A histidine gives the histidine phosphotransfer (HPt) domain its name, and in this target, an HPt domain-containing protein from Pseudomonadota, a histidine lay within the binding site, among leucines and charged side chains.

Target sequence: MPERPTMTSVDGLPDLPGIDTADGLRRMLNKPALYEKILRDFHARLIDAPQVIRTMLAGGDFASAERQAHSAKGLAGTIGALDLQNAAMALEKVLHNGEMPSETVFARFDQELRTVIDGIAVGFDIGPSN

Starting minibinder, 67 residues: DAARRSAARELIERIFERLMEIGWRMFFDAMMSPPPEAGPEELDEAERPFQRFLRVMNKLYEKLKNQ

Structure prediction before any mutation:
Amino acid sequence: MPERPTMTSVDGLPDLPGIDTADGLRRMLNKPALYEKILRDFHARLIDAPQVIRTMLAGGDFASAERQAHSAKGLAGTIGALDLQNAAMALEKVLHNGEMPSETVFARFDQELRTVIDGIAVGFDIGPSN
Amino acid sequence: DAARRSAARELIERIFERLMEIGWRMFFDAMMSPPPEAGPEELDEAERPFQRFLRVMNKLYEKLKNQ
């Protein structure tokens, strides 16, 4: 039945798991082409964020890890990824205290980010990063 | 006259799109390549003007479409 079930969704956008597209699109003047460009930037730069943060934490660089989580929070809010925004905020708070995040906090961030990234990739037919 | 109004509308749409792309690019680059000394307050101060910019752009664009 649906070859690409998200290609004919409302406002000319595919369904994007983890993203409230009405909210994000509204911030972008309800212009789907503009919003797609923003989502593609997000995909390209945030796809490796969990590994980047893990590497920073392995090196004891909590300040850089916190900055990464903060940036993920702000960008997620802009595109309408509210669950990811909340997960990034929880991660940021732990890192602000100079603490290692629990597996639960980190896994929540990783899972929410993957949902968003994979959704963008499927929705806009983006190949694997490798 | 109709051609002139259509051309003007097209130009306005392109100007808004261009300004949005510029604003997004500035914000995105600031968030993804912050200076090493930037803390949470400095990152918030980069984000807050962008959120205001989005609100202003939406207000102006909405007024233009309602004329």
């Amino acid at each position: 039945m649906p070859e690409r079930p998200t290609m004919t969704s409302v406002d000319g956008l595919p369904d994007l798991p983890g993203i409230d597209t009405a909210d994000g699109l509204r911030r972008m003047l309800n212009k789907p082409a503009l919003y797609e460009k923003i989502l593609r930037d997000f995909h390209a730069r945030l796809i490796d964020a969990p590994q980047v943060i893990r590497t920073m934490l392995a090196g004891g660089d909590f300040a850089s890890a916190e900055r990464q989580a903060h940036s993920a929070k702000g960008l997620a809010g802009t595109i309408g990824a509210l669950d990811l925004q909340n997960a990034a905020m929880a991660l940021e708070k732990v890192l602000h205290n100079g603490e290692m995040p629990s597996e639960t906090v980190f896994a929540r961030f990783d899972q929410e980010l993957r949902t968003v990234i994979d959704g963008i990739a499927v929705g806009f037919d983006i190949g694997p990063s490798n | 006259d109709a051609a002139r109004r259509s051309a003007a509308r097209e130009l306005i749409e392109r100007i808004f799109e261009r300004l949005m792309e510029i604003g997004w690019r500035m914000f995105f680059d600031a968030m993804m390549s912050p200076p090493p000394e930037a803390g949470p307050e400095e990152l918030d101060e980069a984000e807050r003007p962008f959120q205001r910019f989005l609100r202003v752009m939406n207000k102006l664009y909405e007024k233009l479409k309602n004329q």

None of the binders was made or assayed; all structures and effects on binding were predictions.

The binder's first helix laid Phe16 and Met20 against target Leu29, and Trp24, Phe27, Phe28 and Met32 around target Leu75. Its second helix met the target's histidine, His70, through Leu43 and Asp44. Each candidate was made from, and compared with, the best design so far, called the reference.

## Candidate 1: Glu47Ser

Glu47Ser gave a poorer predicted binder and was dropped. The glutamate, in the second helix, had only grazed target His70 and Gly74, and serine made no lasting contact. Elsewhere, target Arg45 lost its contacts with binder Met32 and paired with binder Asp29. The cost may have come from this rearrangement or from the lost charge.

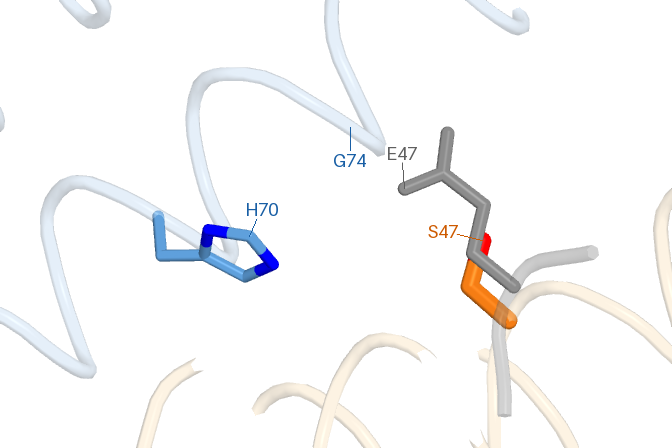
Glu47Ser, with the old side chain in gray, the new one in orange, and target His70 and Gly74 in blue. The close-ups each come from a single predicted structure, whose polar contacts are dashed; the text follows the consensus of the predictions, so the two can differ.

## Candidate 2: Asn58Gly

Asn58Gly was predicted to be harmless, but was not kept. The second-helix asparagine had hydrogen-bonded to the backbone of target Arg27 and rested against target Leu29. Glycine merely brushed Leu29, which suggested that those contacts were dispensable.

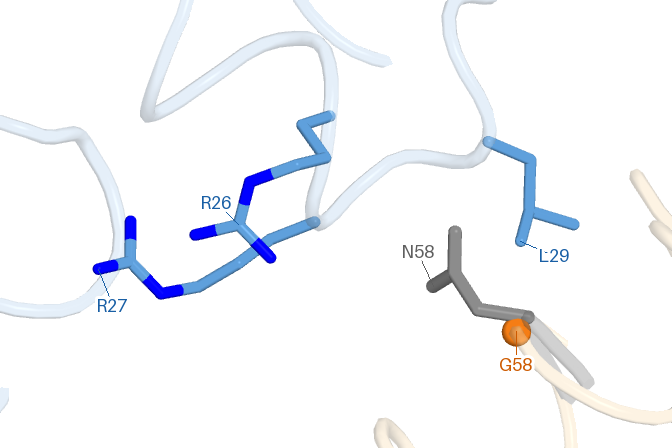
Asn58Gly beside target Arg26, Arg27 and Leu29.

## Candidate 3: Phe28Asn

Predicted affinity decreased with Phe28Asn, and the reference stood. The ring had lain against target Asp41, Phe42, Arg45 and Leu75. Asparagine hydrogen-bonded to Asp41 and still met Arg45 and Leu75, but no longer reached Phe42. Burying a short amide strips it of water, a cost that the new bond may not have repaid.

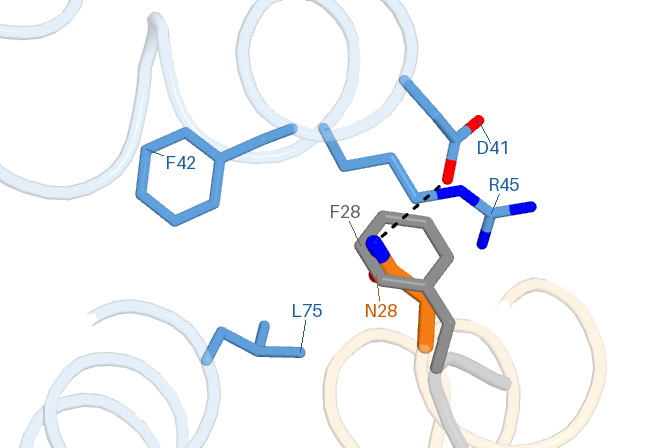
Phe28Asn among target Asp41, Phe42, Arg45 and Leu75.

## Candidate 4: Met57Ser and Asn58Asp

The candidate carrying Met57Ser and Asn58Asp was expected to be a much weaker binder and was discarded. Position 57 only skimmed target Leu29, before and after. Asp58 traded the contacts with target Arg27 and Leu29 for a salt bridge to target Arg26, while the first helix lost some contact with target Lys31, Lys37 and Arg45. Neither mutation could be blamed alone.

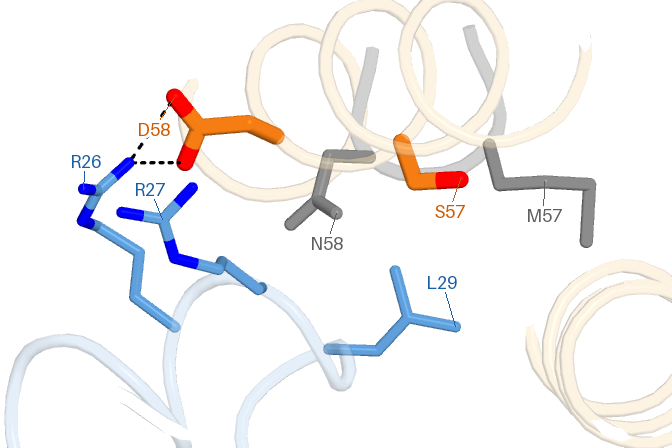
Met57Ser and Asn58Asp with target Arg26, Arg27 and Leu29.

## Candidate 5: Pro40Ile

Pro40Ile increased predicted affinity, and this candidate became the reference. Near the start of the second helix, proline had made only glancing contact with target Glu66, His70 and His96. Isoleucine settled against target Glu66, Arg67 and His70. Even charged and polar residues offer carbon surface, and covering it probably outweighed the loss of binder Glu21's packing against target Lys37 and binder Tyr61's hydrogen bond to target Lys31.

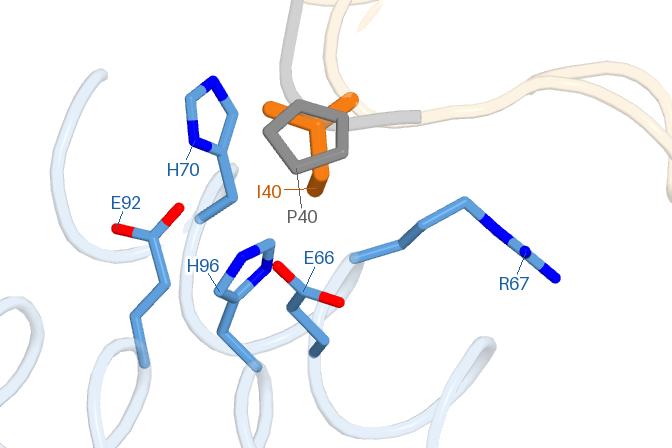
Pro40Ile with target Glu66, Arg67, His70, Glu92 and His96.

## Candidate 6: Phe28Leu and Glu47Asp

Together, Phe28Leu and Glu47Asp made a better predicted binder, and both joined Ile40 in the reference. Leucine kept the ring's contacts with target Asp41, Arg45 and Leu75, while Asp47 scarcely reached target Gly74. Binder Glu21 regained its packing against target Lys37, and binder Asp29 formed a salt bridge with target Arg45. An aromatic ring was evidently unnecessary at position 28, although the gain could not be assigned to either mutation.

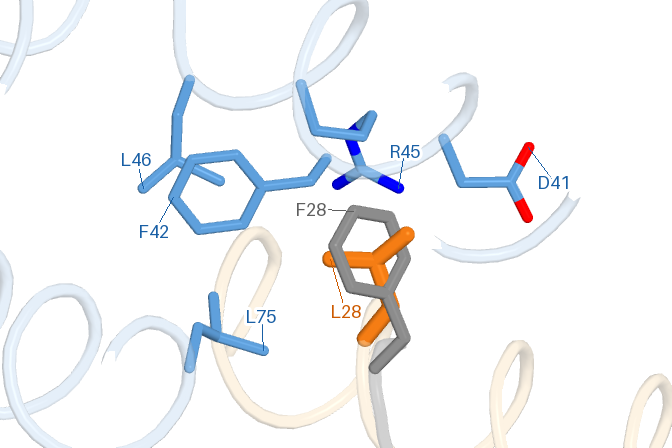
Phe28Leu among target Asp41, Phe42, Arg45, Leu46 and Leu75.

## Candidate 7: Glu13Asp and Leu28Arg

Glu13Asp with Leu28Arg left predicted affinity about the same, and neither was retained. In the first helix, the shorter Asp13 preserved the salt bridge to target Lys31. Arg28 gave up target Leu75 and paired with target Asp41, but also approached the like charge of target Arg45.

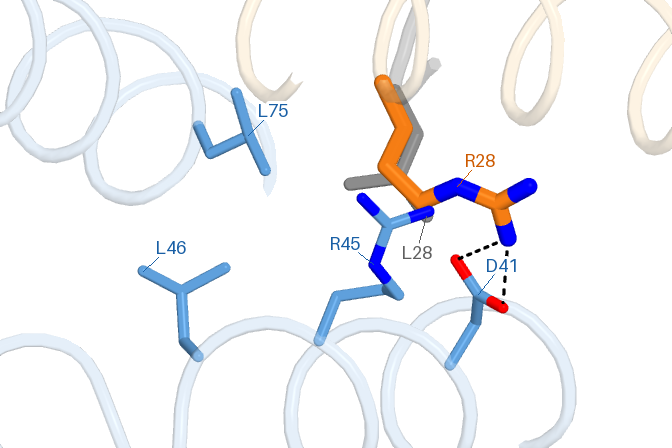
Leu28Arg with target Asp41, Arg45, Leu46 and Leu75.

## Candidate 8: Leu28Arg

On its own, Leu28Arg was predicted to be harmless, and the reference kept its leucine. Target Asp41 again gained Arg28 as a salt-bridge partner while losing binder Arg25, so one ion pair seemed simply to replace another. Arginine's long stem, lying along target Asp41 and Arg45, may explain why it was tolerated where asparagine was not. The match with the previous candidate also implied that Glu13Asp mattered little.

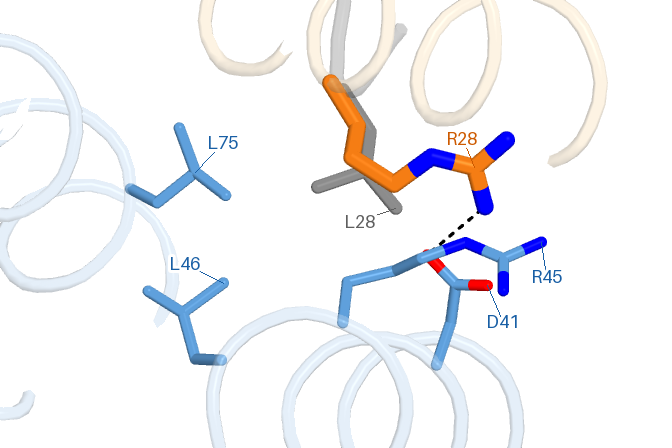
Leu28Arg beside target Asp41, Arg45, Leu46 and Leu75.

## Candidate 9: Asn58Gln

Asn58Gln gave neither a better nor a poorer predicted binder and was set aside. The longer amide lost the hydrogen bond to the backbone of target Arg27 and only brushed target Arg26, Arg27 and Leu29. As with glycine, that bond appeared to count for little.

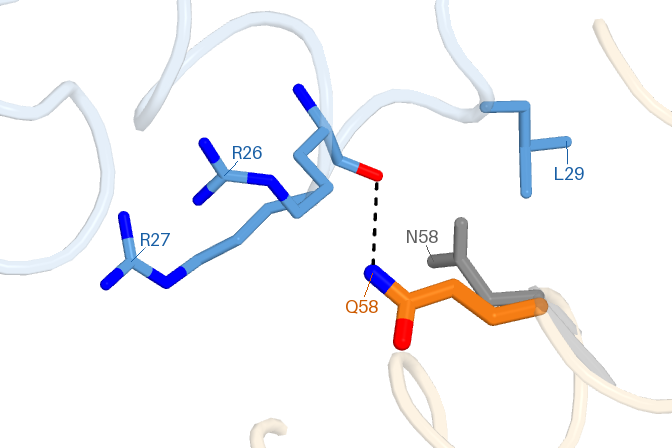
Asn58Gln near target Arg26, Arg27 and Leu29.

## Candidate 10: Met31Gln

Met31Gln was predicted to be very harmful and was rejected. Late in the first helix, methionine had rested on target Ser71, with a backbone hydrogen bond to it. Glutamine also touched and hydrogen-bonded to Ser71. Nearby, however, binder Leu28 and Asp29 lost target Arg45, and binder Met32 lost target Leu46. The polar amide may have unsettled this end of the helix, despite new contacts with target Arg67, His70 and His96.

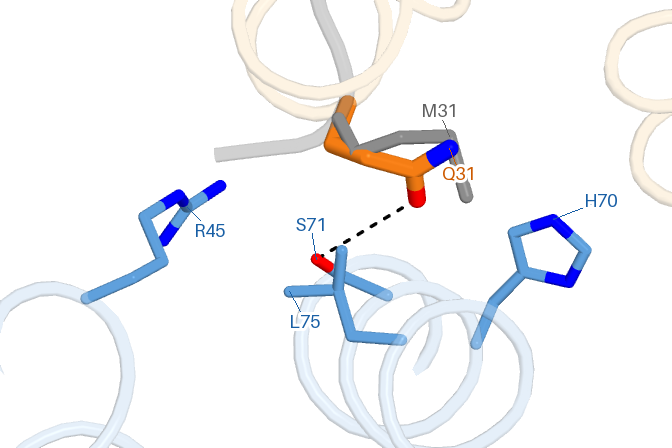
Met31Gln with target Arg45, His70, Ser71 and Leu75.

## Candidate 11: Pro49Arg

Predicted affinity held steady with Pro49Arg, which was not carried forward. Neither side chain at this second-helix position made a persistent contact with the target. Binder Trp24 lost its contact with target Thr78, at no evident cost.

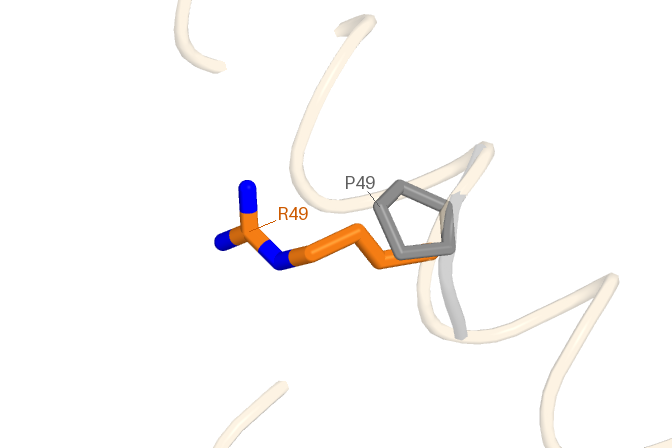
Pro49Arg, with no target residue close enough to be drawn.

## Candidate 12: Met32Leu

The Met32Leu candidate was expected to bind about as strongly as the reference, which stayed in place. Leucine covered target Arg45, Leu46 and Leu75 as methionine had, although binder Leu28 slipped off Arg45. This largely nonpolar patch seemed to accept either hydrophobic shape.

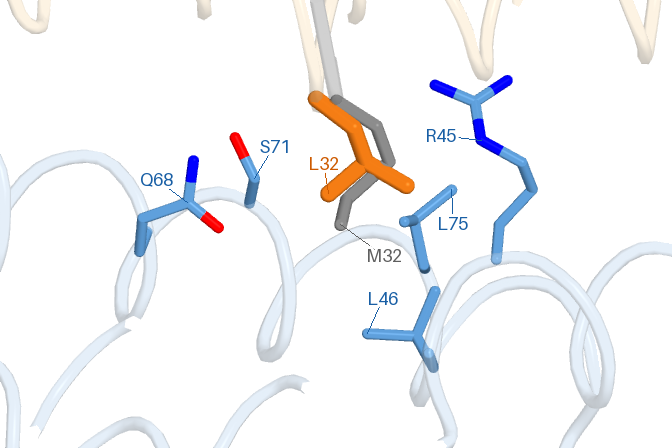
Met32Leu among target Arg45, Leu46, Gln68, Ser71 and Leu75.

## Candidate 13: Phe16Tyr

With Phe16Tyr, predicted affinity decreased sharply, and the mutation was dropped. Phenylalanine had pressed against target Leu29, whereas tyrosine only grazed target Lys31. Binder Glu17 lost its salt bridge to Lys31, and binder Leu54 and Tyr61 lost their packing against target Arg27 and Lys31, respectively. The added hydroxyl probably fitted poorly beside the leucine and displaced this part of the binder.

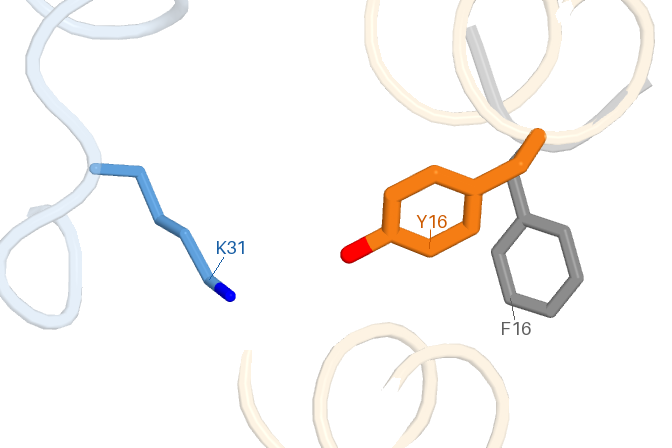
Phe16Tyr near target Lys31, with the old binder laid onto the new pose.

## Candidate 14: Phe16Leu

Phe16Leu yielded an equally good predicted binder, but did not replace the reference. Leucine made only light contact with target Leu29, yet the surrounding interface held. A smaller nonpolar group was apparently easier to accommodate here than a larger, more polar one.

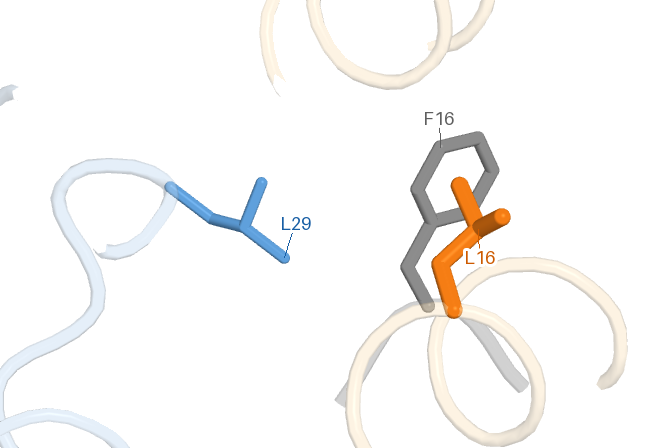
Phe16Leu beside target Leu29.

## Candidate 15: Glu13Met

Glu13Met made no appreciable difference to predicted affinity and was not adopted. The salt bridge to target Lys31 disappeared, and methionine found no stable partner. Target Leu29 lost binder Phe16 but gained contacts with binder Glu17 and Asn58. The bridge may have been redundant, since Glu17 also paired with Lys31.

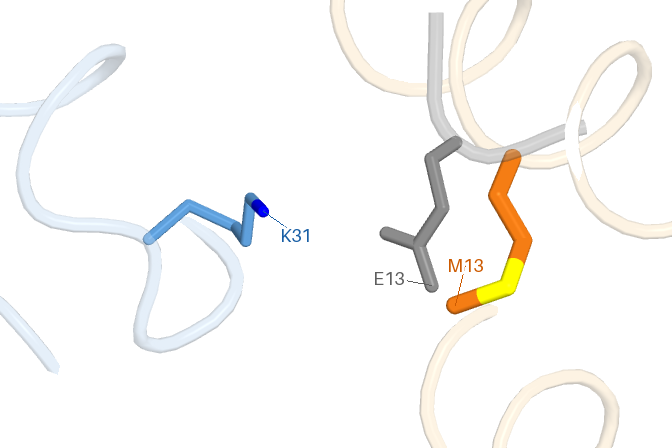
Glu13Met near target Lys31.

## Candidate 16: Leu28Arg and Met31Gln

Combining Leu28Arg and Met31Gln produced a poorer predicted binder, so the reference remained. Arg28 paired with target Asp41, close to the positive charge of target Arg45, and Gln31 kept methionine's contacts with target Ser71. Binder Arg25 lost Asp41, while binder Asp29 and Ser33 lost Arg45. Given the two single mutations, glutamine was the likelier cause, though the penalty was smaller than for Met31Gln alone.

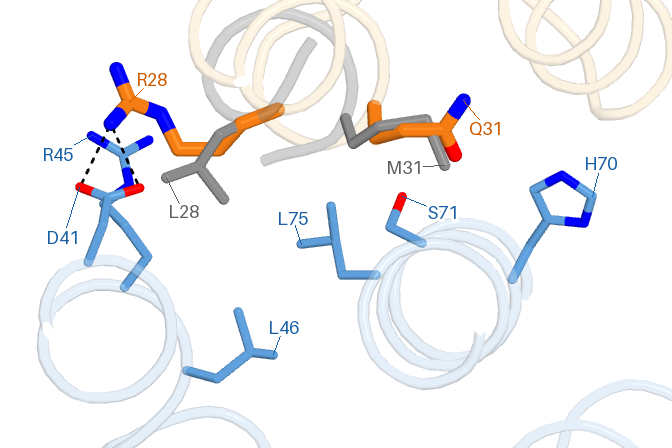
Leu28Arg and Met31Gln with target Asp41, Arg45, Leu46, His70, Ser71 and Leu75.

## Candidate 17: Asp29Asn and Asp44Glu

The pair Asp29Asn and Asp44Glu was predicted to be harmless, but was not kept. Asn29 replaced the salt bridge to target Arg45 with a hydrogen bond. Glu44 preserved the hydrogen bond to target His70 and added packing against it. Both mutations may have been neutral, or their effects may have cancelled.

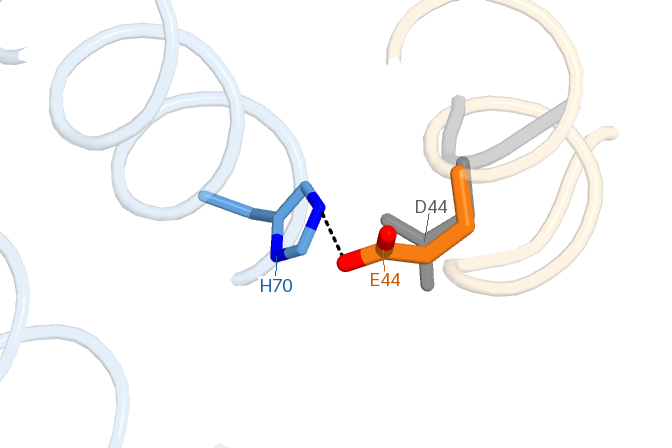
Asp44Glu beside target His70.

## What the predictions favored

The best design was candidate 6, a better predicted binder than the start, carrying Phe28Leu, Pro40Ile and Glu47Asp.

Final sequence: DAARRSAARELIERIFERLMEIGWRMFLDAMMSPPPEAGIEELDEADRPFQRFLRVMNKLYEKLKNQ

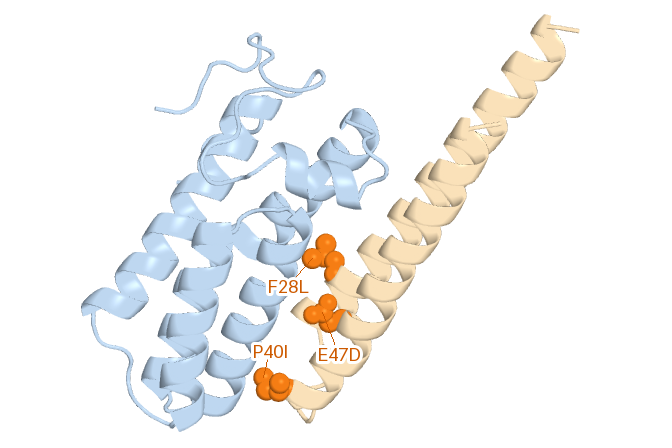
The final complex, with the target in pale blue, the binder in pale orange and the side chains that differ from the start as orange spheres.

Its confidently modelled interface rested on the nonpolar face of the first helix. Binder Phe16 and Met20 covered target Leu29, while binder Trp24, Phe27, Leu28 and Met32 surrounded target Leu75. Salt bridges to target Lys31, Lys37, Asp41 and Arg45 flanked this face. Binder Met20, Trp24 and Phe27 were never varied, so their importance was inferred from contacts alone.

In the binder, the predictions favored isoleucine at position 40, against target Glu66, Arg67 and His70, and methionine at 31, against target Ser71. They accepted phenylalanine or leucine at 16, leucine or arginine at 28, and methionine or leucine at 32, and tentatively favored an acidic residue at 47. Positions 13, 49 and 58 tolerated the single mutations tried.

The predictions argued against tyrosine at 16, asparagine at 28, glutamine at 31, serine at 47, and Ser57 combined with Asp58. Overall, they favored close nonpolar packing, and no new hydrogen bond or salt bridge placed within the nonpolar face increased predicted affinity.